Engineer: The target is mitochondrial genome maintenance exonuclease 1 (MGME1): VPQNWFPIFNPERSDKPNASDPSVPLKIPLQRNVIPSVTRVLQQTMTKQQVFLLERWKQRMILELGEDGFKEYTSNVFLQGKRFHEALESILSPQETLKERDENLLKSGYIESVQHILKDVSGVRALESAVQHETLNYIGLLDCVAEYQGKLCVIDWKTSEKPKPFIQSTFDNPLQVVAYMGAMNHDTNYSFQVQCGLIVVAYKDGSPAHPHFMDAELCSQYWTKWLLRLEEYTEKKKNQ

The starting minibinder is: SPERLEEIIRKLEEAVKLFEEGKIYEALEILWEVLEELLELIEETGDPELYEILLRVFEALDLIDEGRPEEAIRILEEAIRRLEELIE

Folding the sequences together gives this model.
Amino acid sequence: VPQNWFPIFNPERSDKPNASDPSVPLKIPLQRNVIPSVTRVLQQTMTKQQVFLLERWKQRMILELGEDGFKEYTSNVFLQGKRFHEALESILSPQETLKERDENLLKSGYIESVQHILKDVSGVRALESAVQHETLNYIGLLDCVAEYQGKLCVIDWKTSEKPKPFIQSTFDNPLQVVAYMGAMNHDTNYSFQVQCGLIVVAYKDGSPAHPHFMDAELCSQYWTKWLLRLEEYTEKKKNQ
Amino acid sequence: SPERLEEIIRKLEEAVKLFEEGKIYEALEILWEVLEELLELIEETGDPELYEILLRVFEALDLIDEGRPEEAIRILEEAIRRLEELIE
Repeated sequence: VPQNWFPIFNPERSDKPNASDPSVPLKIPLQRNVIPSVTRVLQQTMTKQQVFLLERWKQRMILELGEDGFKEYTSNVFLQGKRFHEALESILSPQETLKERDENLLKSGYIESVQHILKDVSGVRALESAVQHETLNYIGLLDCVAEYQGKLCVIDWKTSEKPKPFIQSTFDNPLQVVAYMGAMNHDTNYSFQVQCGLIVVAYKDGSPAHPHFMDAELCSQYWTKWLLRLEEYTEKKKNQ
Repeated sequence: SPERLEEIIRKLEEAVKLFEEGKIYEALEILWEVLEELLELIEETGDPELYEILLRVFEALDLIDEGRPEEAIRILEEAIRRLEELIE
């Protein structure tokens, strides 16, 4: 049980965004500060299973490709992920309908993979937008807030080289989603809250992406796990 | 410790039963707990047989994600037998 318990939802906020909201999604700029990001917290508090899998994968890849080949491979994977997120931001931005997009940005199996998900996404309220939890002292950059099949969600887009049909196989992605959600719900830059999450895992070969919907109950369960990871991070920093 | 190995066996048996009942989410939760316990025992003992069993459980997880549950179940059942041999 976390000692720093704090609610994920804000009862003073509506979960139904104002119908008169601007047509341009929010994009709150990320500010430099000394408080940790969600991804930093999760990276510094990986479970023993996560560390084992990462180290084993790294050793096998270095044996196969050599150290230089491994660096080139990981750089390419990182670039593909970045291009995927840039493409999604462009596709979901209402202003891009009148301008030619970079064709290389849109040519990707990952974009093909998510097409069936994108048909169910509407009402985009935020894209690549900063969140801050001033009480719990962490920041993040959420990918998207939009309706998915009629439910307002924090949506996180992921690429994977392996199938992830079950949320249990997505490692820390649910924690990332609820951490962003909890911060947004208490961030003064936002006037509404979100109670559902969606993780979308996309595939390079264009295979249909796997959506992982998280209702309010599931978000609350993962929120407790996030608070424990944040508490673990804080304790580690005290001992440094 | 025979008590910790017996607990791992019980969890694996429960996971197999849950997979057979189609309760995949619950079974996966148990398998991640088993992996944690195996890693702790390996850290304490250095037992290479526990390392091999750990790798087989990870392989079963991959098979579940690939839609091959019958193969995953067979691997888990063999892991159970190998753990039982360690208890005597």

Analyst: All structures and effects discussed here are model predictions, with no experimental testing behind them.

Engineer: What happens with Y25E and L55Y? Binder Y25, on helix 2, rests against target F166 and Q168, and L55, on helix 3, against target F52 and R56.

Analyst: Predicted affinity falls sharply, so the starting design remains the parent sequence. The mutant cannot be placed reliably on the target, leaving no contacts to show which mutation is responsible.

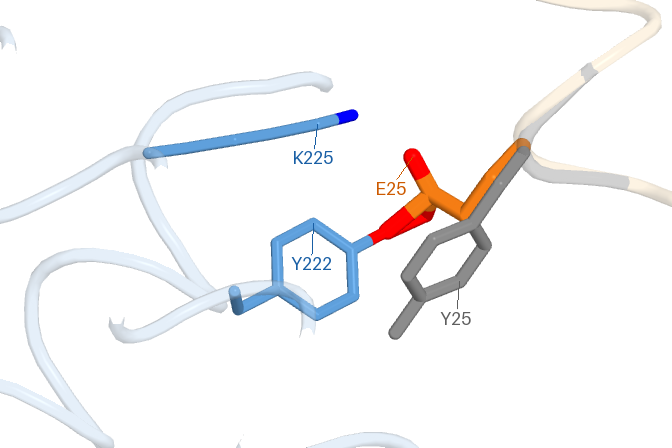
Y25E near target Y222 and K225, with the old binder overlaid on the new pose (old side chain gray, new orange, target residues blue). In every panel, a dashed line is a polar contact in that particular model; a bond that most other predictions lack is treated as absent in the text.

Engineer: And L28I with E29D, on helix 2? Binder L28 touches target F166 and Q168, and E29 hydrogen-bonds to that glutamine.

Analyst: Predicted affinity holds steady, and neither mutation is kept. I28 touches the same residues, D29 retains the hydrogen bond, and binder Y25 adds a backbone hydrogen bond to Q168. These similar side chains seem to do much the same job.

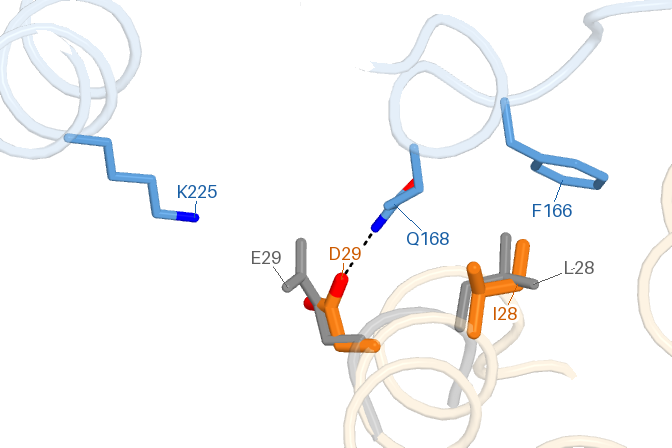
L28I and E29D with target F166, Q168 and K225.

Engineer: Suppose Y25E comes with L39M. Binder L39, on helix 2, lies against the target helix at K48, Q49 and F52.

Analyst: Predicted affinity rises slightly, making this the parent sequence. E25 keeps target Q168 but loses F166, and M39 keeps K48 and F52. Binder W32 trades its backbone hydrogen bond with Q49 for a bond to the backbone of Q168. The contacts don't clearly explain the gain, but Y25E is evidently tolerable, which casts suspicion on L55Y earlier.

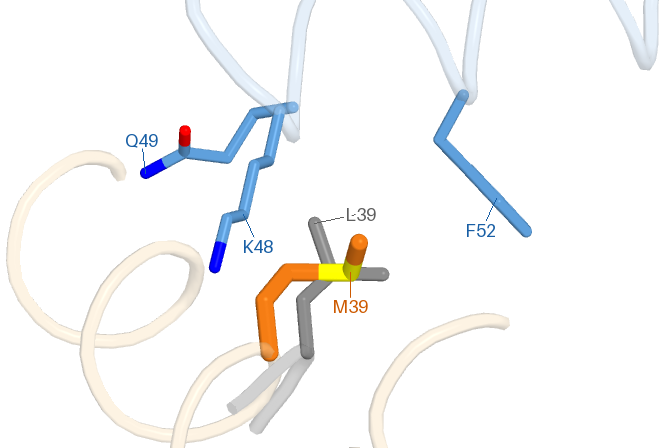
L39M beside target K48, Q49 and F52.

Engineer: What about E29D, M39I, F58M, E59D and E66Y together? On helix 3, binder F58 contacts target F52 and L53, E59 has no lasting partner, and E66 grazes target P163.

Analyst: There is a slight rise in predicted affinity, and all are carried forward. D29 still bonds to target Q168, I39 meets Q49 and F52, M58 additionally reaches R56, and Y66 settles against P163, while D59 stays unengaged. Binder L35 gains Q49 and L53, though E36 loses Q49 and L55 loses F52. Aromatic rings pair well with proline, which may help, but no mutation can be credited alone.

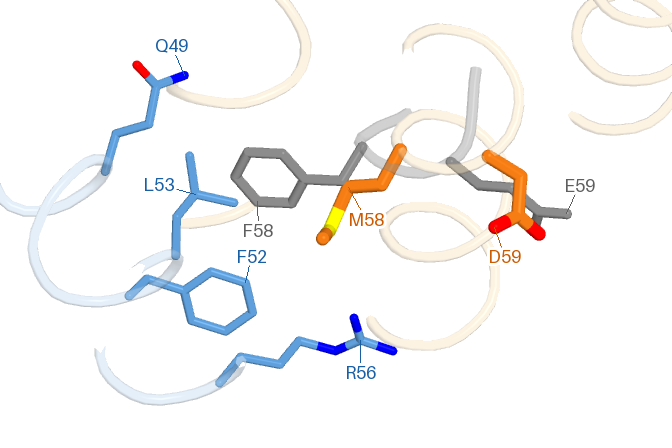
F58M and E59D with target Q49, F52, L53 and R56.

Engineer: How do W32H and Y66M fare? Binder W32, on helix 2, touches target Q49, L53 and F171, and Y66 covers P163.

Analyst: Predicted affinity falls, so both are dropped. H32 makes only a hydrogen bond to Q49, and M66 hardly reaches P163. Lost nonpolar coverage probably outweighs a new salt bridge from binder D59 to target R56.

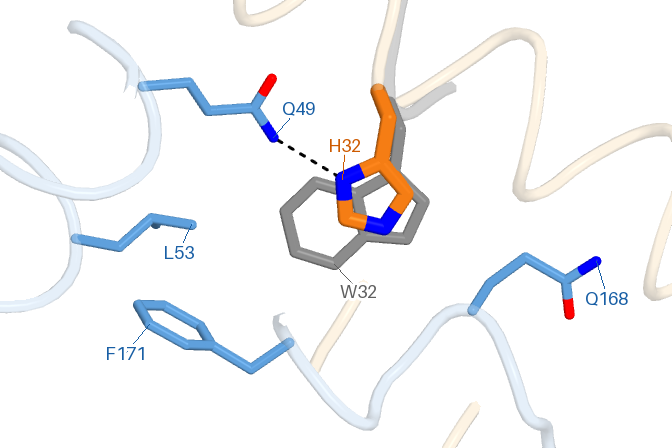
W32H among target Q49, L53, Q168 and F171.

Engineer: And I39L with D65E? Binder I39 touches target Q49 and F52, while D65, on helix 3, lies against target P165 and hydrogen-bonds to S169.

Analyst: The parent sequence stays, because predicted affinity falls. L39 keeps the same partners, and E65 still bonds to S169 but leaves P165. Binder D29 loses its hydrogen bond, and L35 its contacts. The longer acid may fit this spot less well.

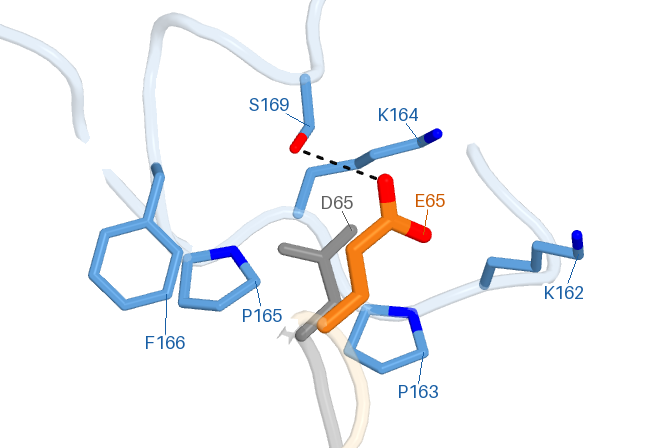
D65E near target P165, F166 and S169.

Engineer: What does I39V do alone, at that site beside target Q49 and F52?

Analyst: Predicted affinity barely moves, and isoleucine stays. The smaller valine loses F52, and binder W32 and L35 lose Q49. New contacts from binder E36 to Q49 and E43 to K48 may compensate.

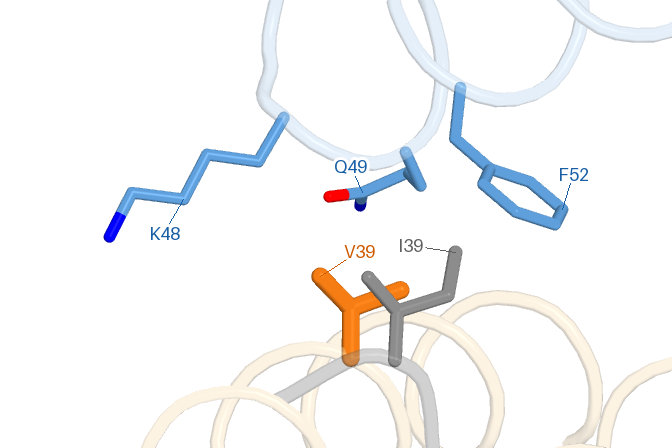
I39V beside target K48, Q49 and F52.

Engineer: How about I39L with I24P? Binder I24, early in helix 2, leans on target F166.

Analyst: Predicted affinity is essentially unchanged, so neither is adopted. P24 still touches F166, L39 touches only F52, binder L35 disengages, and E43 loses its salt bridge to target K48. Proline is perhaps tolerated because a helix's first turn accommodates it.

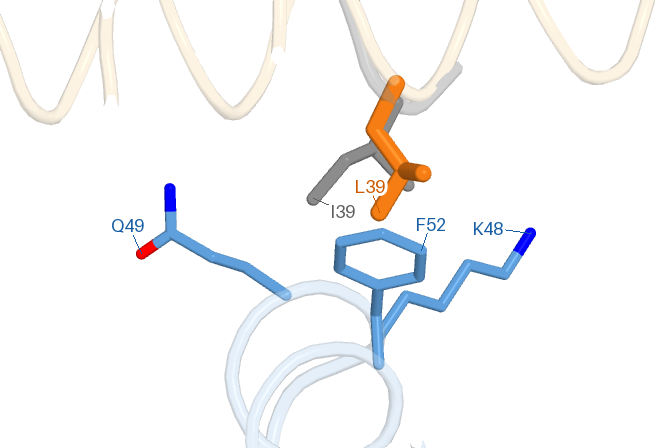
I39L with target K48, Q49 and F52.

Engineer: And I24M with I39L, at those same sites?

Analyst: This pair joins the parent sequence, with a slight rise in predicted affinity. M24 touches target F166, and L39 touches Q49 and F52. Flexible methionine might fit the aromatic ring better, but the unchanged partners offer no explanation.

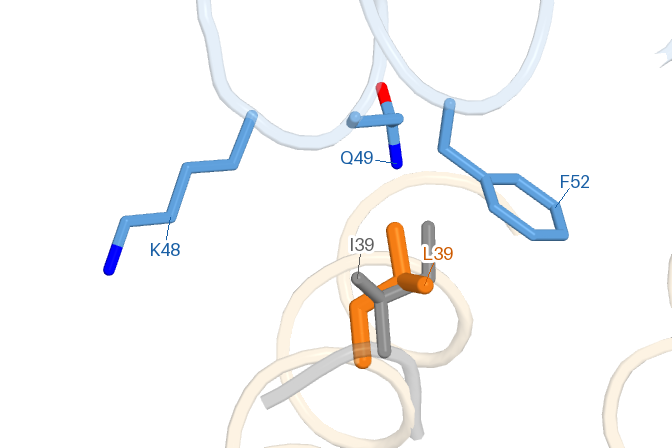
I39L next to target K48, Q49 and F52.

Engineer: What comes of M24I, L35M, M58I and L61M? Binder L35, on helix 2, meets target Q49 and L53. M58 spans target F52, L53 and R56, and L61, on helix 3, has no consistent contact.

Analyst: Predicted affinity rises, and the mutant becomes the parent sequence. I24 and M35 keep their partners, I58 gives up R56, and M61 remains unengaged. Binder E36 gains Q49, and L39 gains K48. A snugger nonpolar fit around the target helix is plausible, though the contributions can't be separated.

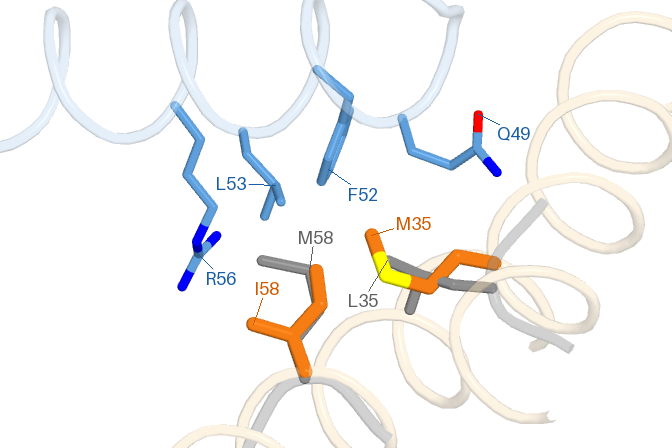
M58I and L35M with target Q49, F52, L53 and R56.

Engineer: What about E25M, W32R and D65Y? Binder E25 now touches target F166 and Q168. W32 covers Q49, L53 and F171 and bonds to the Q168 backbone, while D65 bonds to S169.

Analyst: Predicted affinity falls steeply, and none is kept. No dependable pose emerges. Putting a charge against nonpolar residues, or a bulky ring in aspartate's place, could each be to blame.

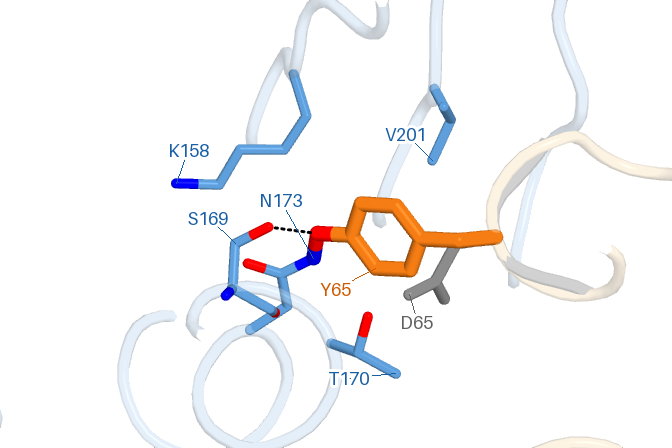
D65Y near target S169, T170 and N173, with the old binder overlaid on the new pose.

Engineer: And I24M, L39I and M61W? Binder I24 touches target F166, L39 touches K48, Q49 and F52, and M61 lacks a steady partner.

Analyst: All are carried forward, as predicted affinity rises. M24 and I39 keep those contacts, while W61 lies against target Q168 and hydrogen-bonds to S169. Binder E40 gains K48, and W32 loses its bond to Q168. Tryptophan's reach and ring NH offer a likely explanation, although that mutation isn't isolated.

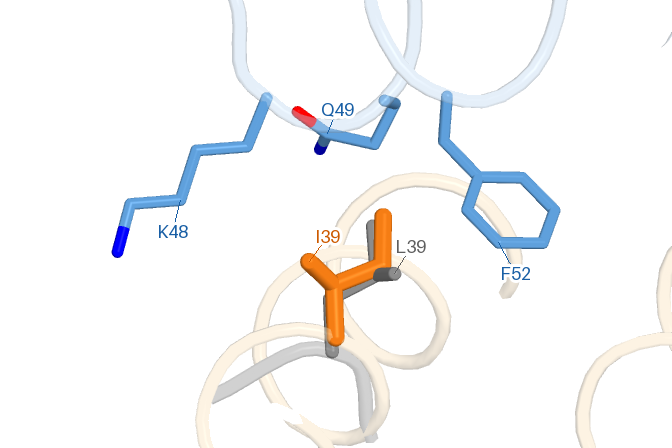
L39I beside target K48, Q49 and F52.

Engineer: What does E36N do? Binder E36, on helix 2, rests on target Q49.

Analyst: Predicted affinity stays level, and glutamate remains. N36 also touches Q49, suggesting that this contact needs no negative charge.

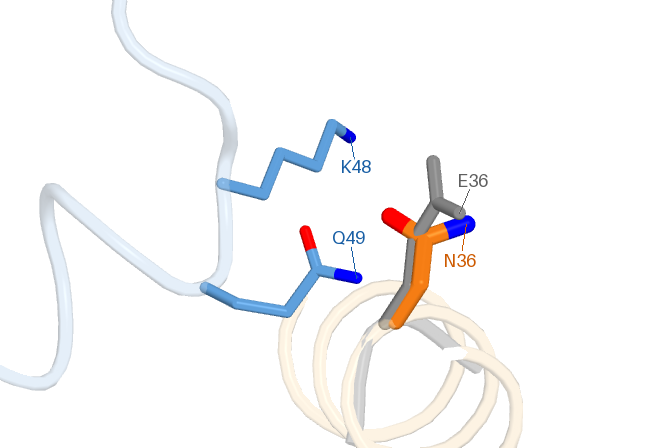
E36N with target K48 and Q49.

Engineer: How do M24L, E52L and Y66E fare? Binder M24 touches target F166 and Y66 touches P163, while E52, on helix 3, makes no regular contact.

Analyst: A large fall in predicted affinity leaves the parent sequence in place. The mutant's position on the target is too uncertain for contacts to explain why.

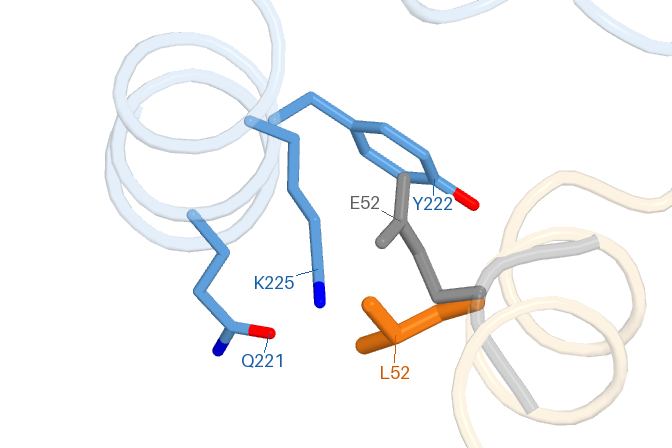
E52L near target Q221, Y222 and K225, with the old binder overlaid on the new pose.

Engineer: And M24I at that F166 contact, again with E52L and Y66E?

Analyst: Predicted affinity again falls far, and the mutant is set aside. It too lacks a reliable pose. Earlier parent sequences tolerate I24, so the shared mutations look more suspect.

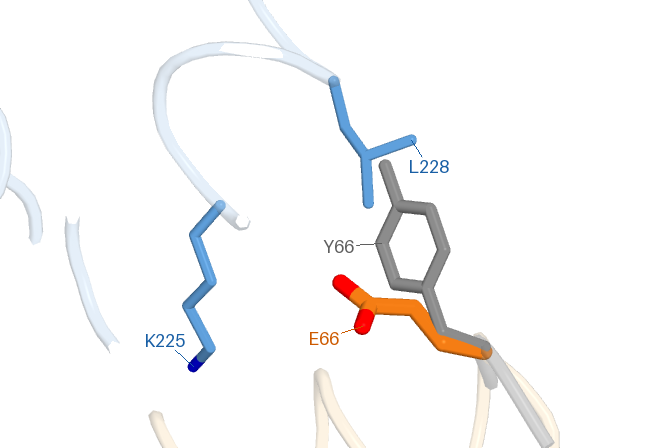
Y66E near target K225 and L228, with the old binder overlaid on the new pose.

Engineer: What if Y66E comes with L55I? Binder L55 contacts target F52 and R56.

Analyst: There is little change in predicted affinity, and neither is kept. I55 retains both partners, while E66 only brushes P163. That points to E52L, alone or in combination, in the preceding falls. Perhaps it exposes a greasy patch on the binder, but the contacts don't establish this.

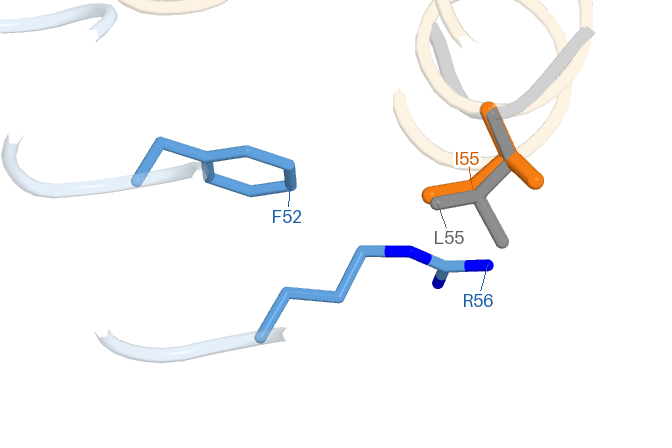
L55I beside target F52 and R56.

Engineer: Which design comes out best overall?

Analyst: The parent sequence that introduces W61, whose predicted affinity is far above the start's. Altogether it carries I24M, Y25E, E29D, L35M, L39I, F58I, E59D, L61W and E66Y: SPERLEEIIRKLEEAVKLFEEGKMEEALDILWEVMEELIELIEETGDPELYEILLRVIDAWDLIDYGRPEEAIRILEEAIRRLEELIE

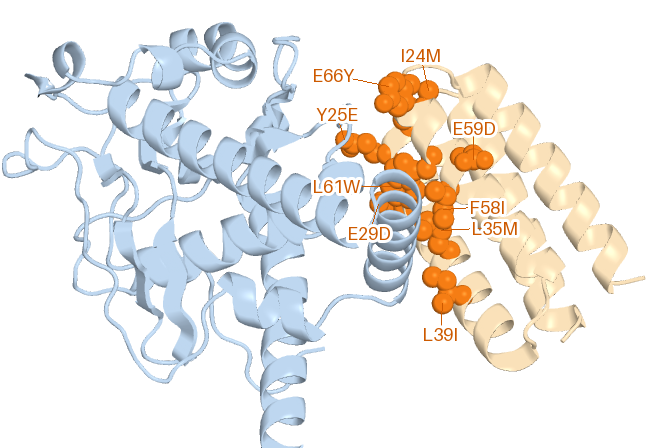
The final complex, with the target pale blue, the binder pale orange and side chains that differ from the start as orange spheres.

Engineer: So what does this target want from a binder?

Analyst: The predictions favor covering two patches. Around target Q49, F52 and L53, they favor nonpolar side chains such as binder M35, I39, L54, L55 and I58, with an acid at binder 43 pairing with target K48. Binder W32 links that helix to target F171.

In the second patch, target F166 takes nonpolar contacts from binder M24, L28 and I64. Target Q168 and S169 take hydrogen bonds, the former from an acid at binder 29 and the latter from the short D65 and large W61. Binder Y66 on target P163 seems optional, and positions 24, 36 and 39 accept some variety.

The predictions argue against replacing binder W32 with histidine or arginine, enlarging D65, putting tyrosine at 55 or making E52 a leucine, though each warning is inferred from mutants carrying several mutations.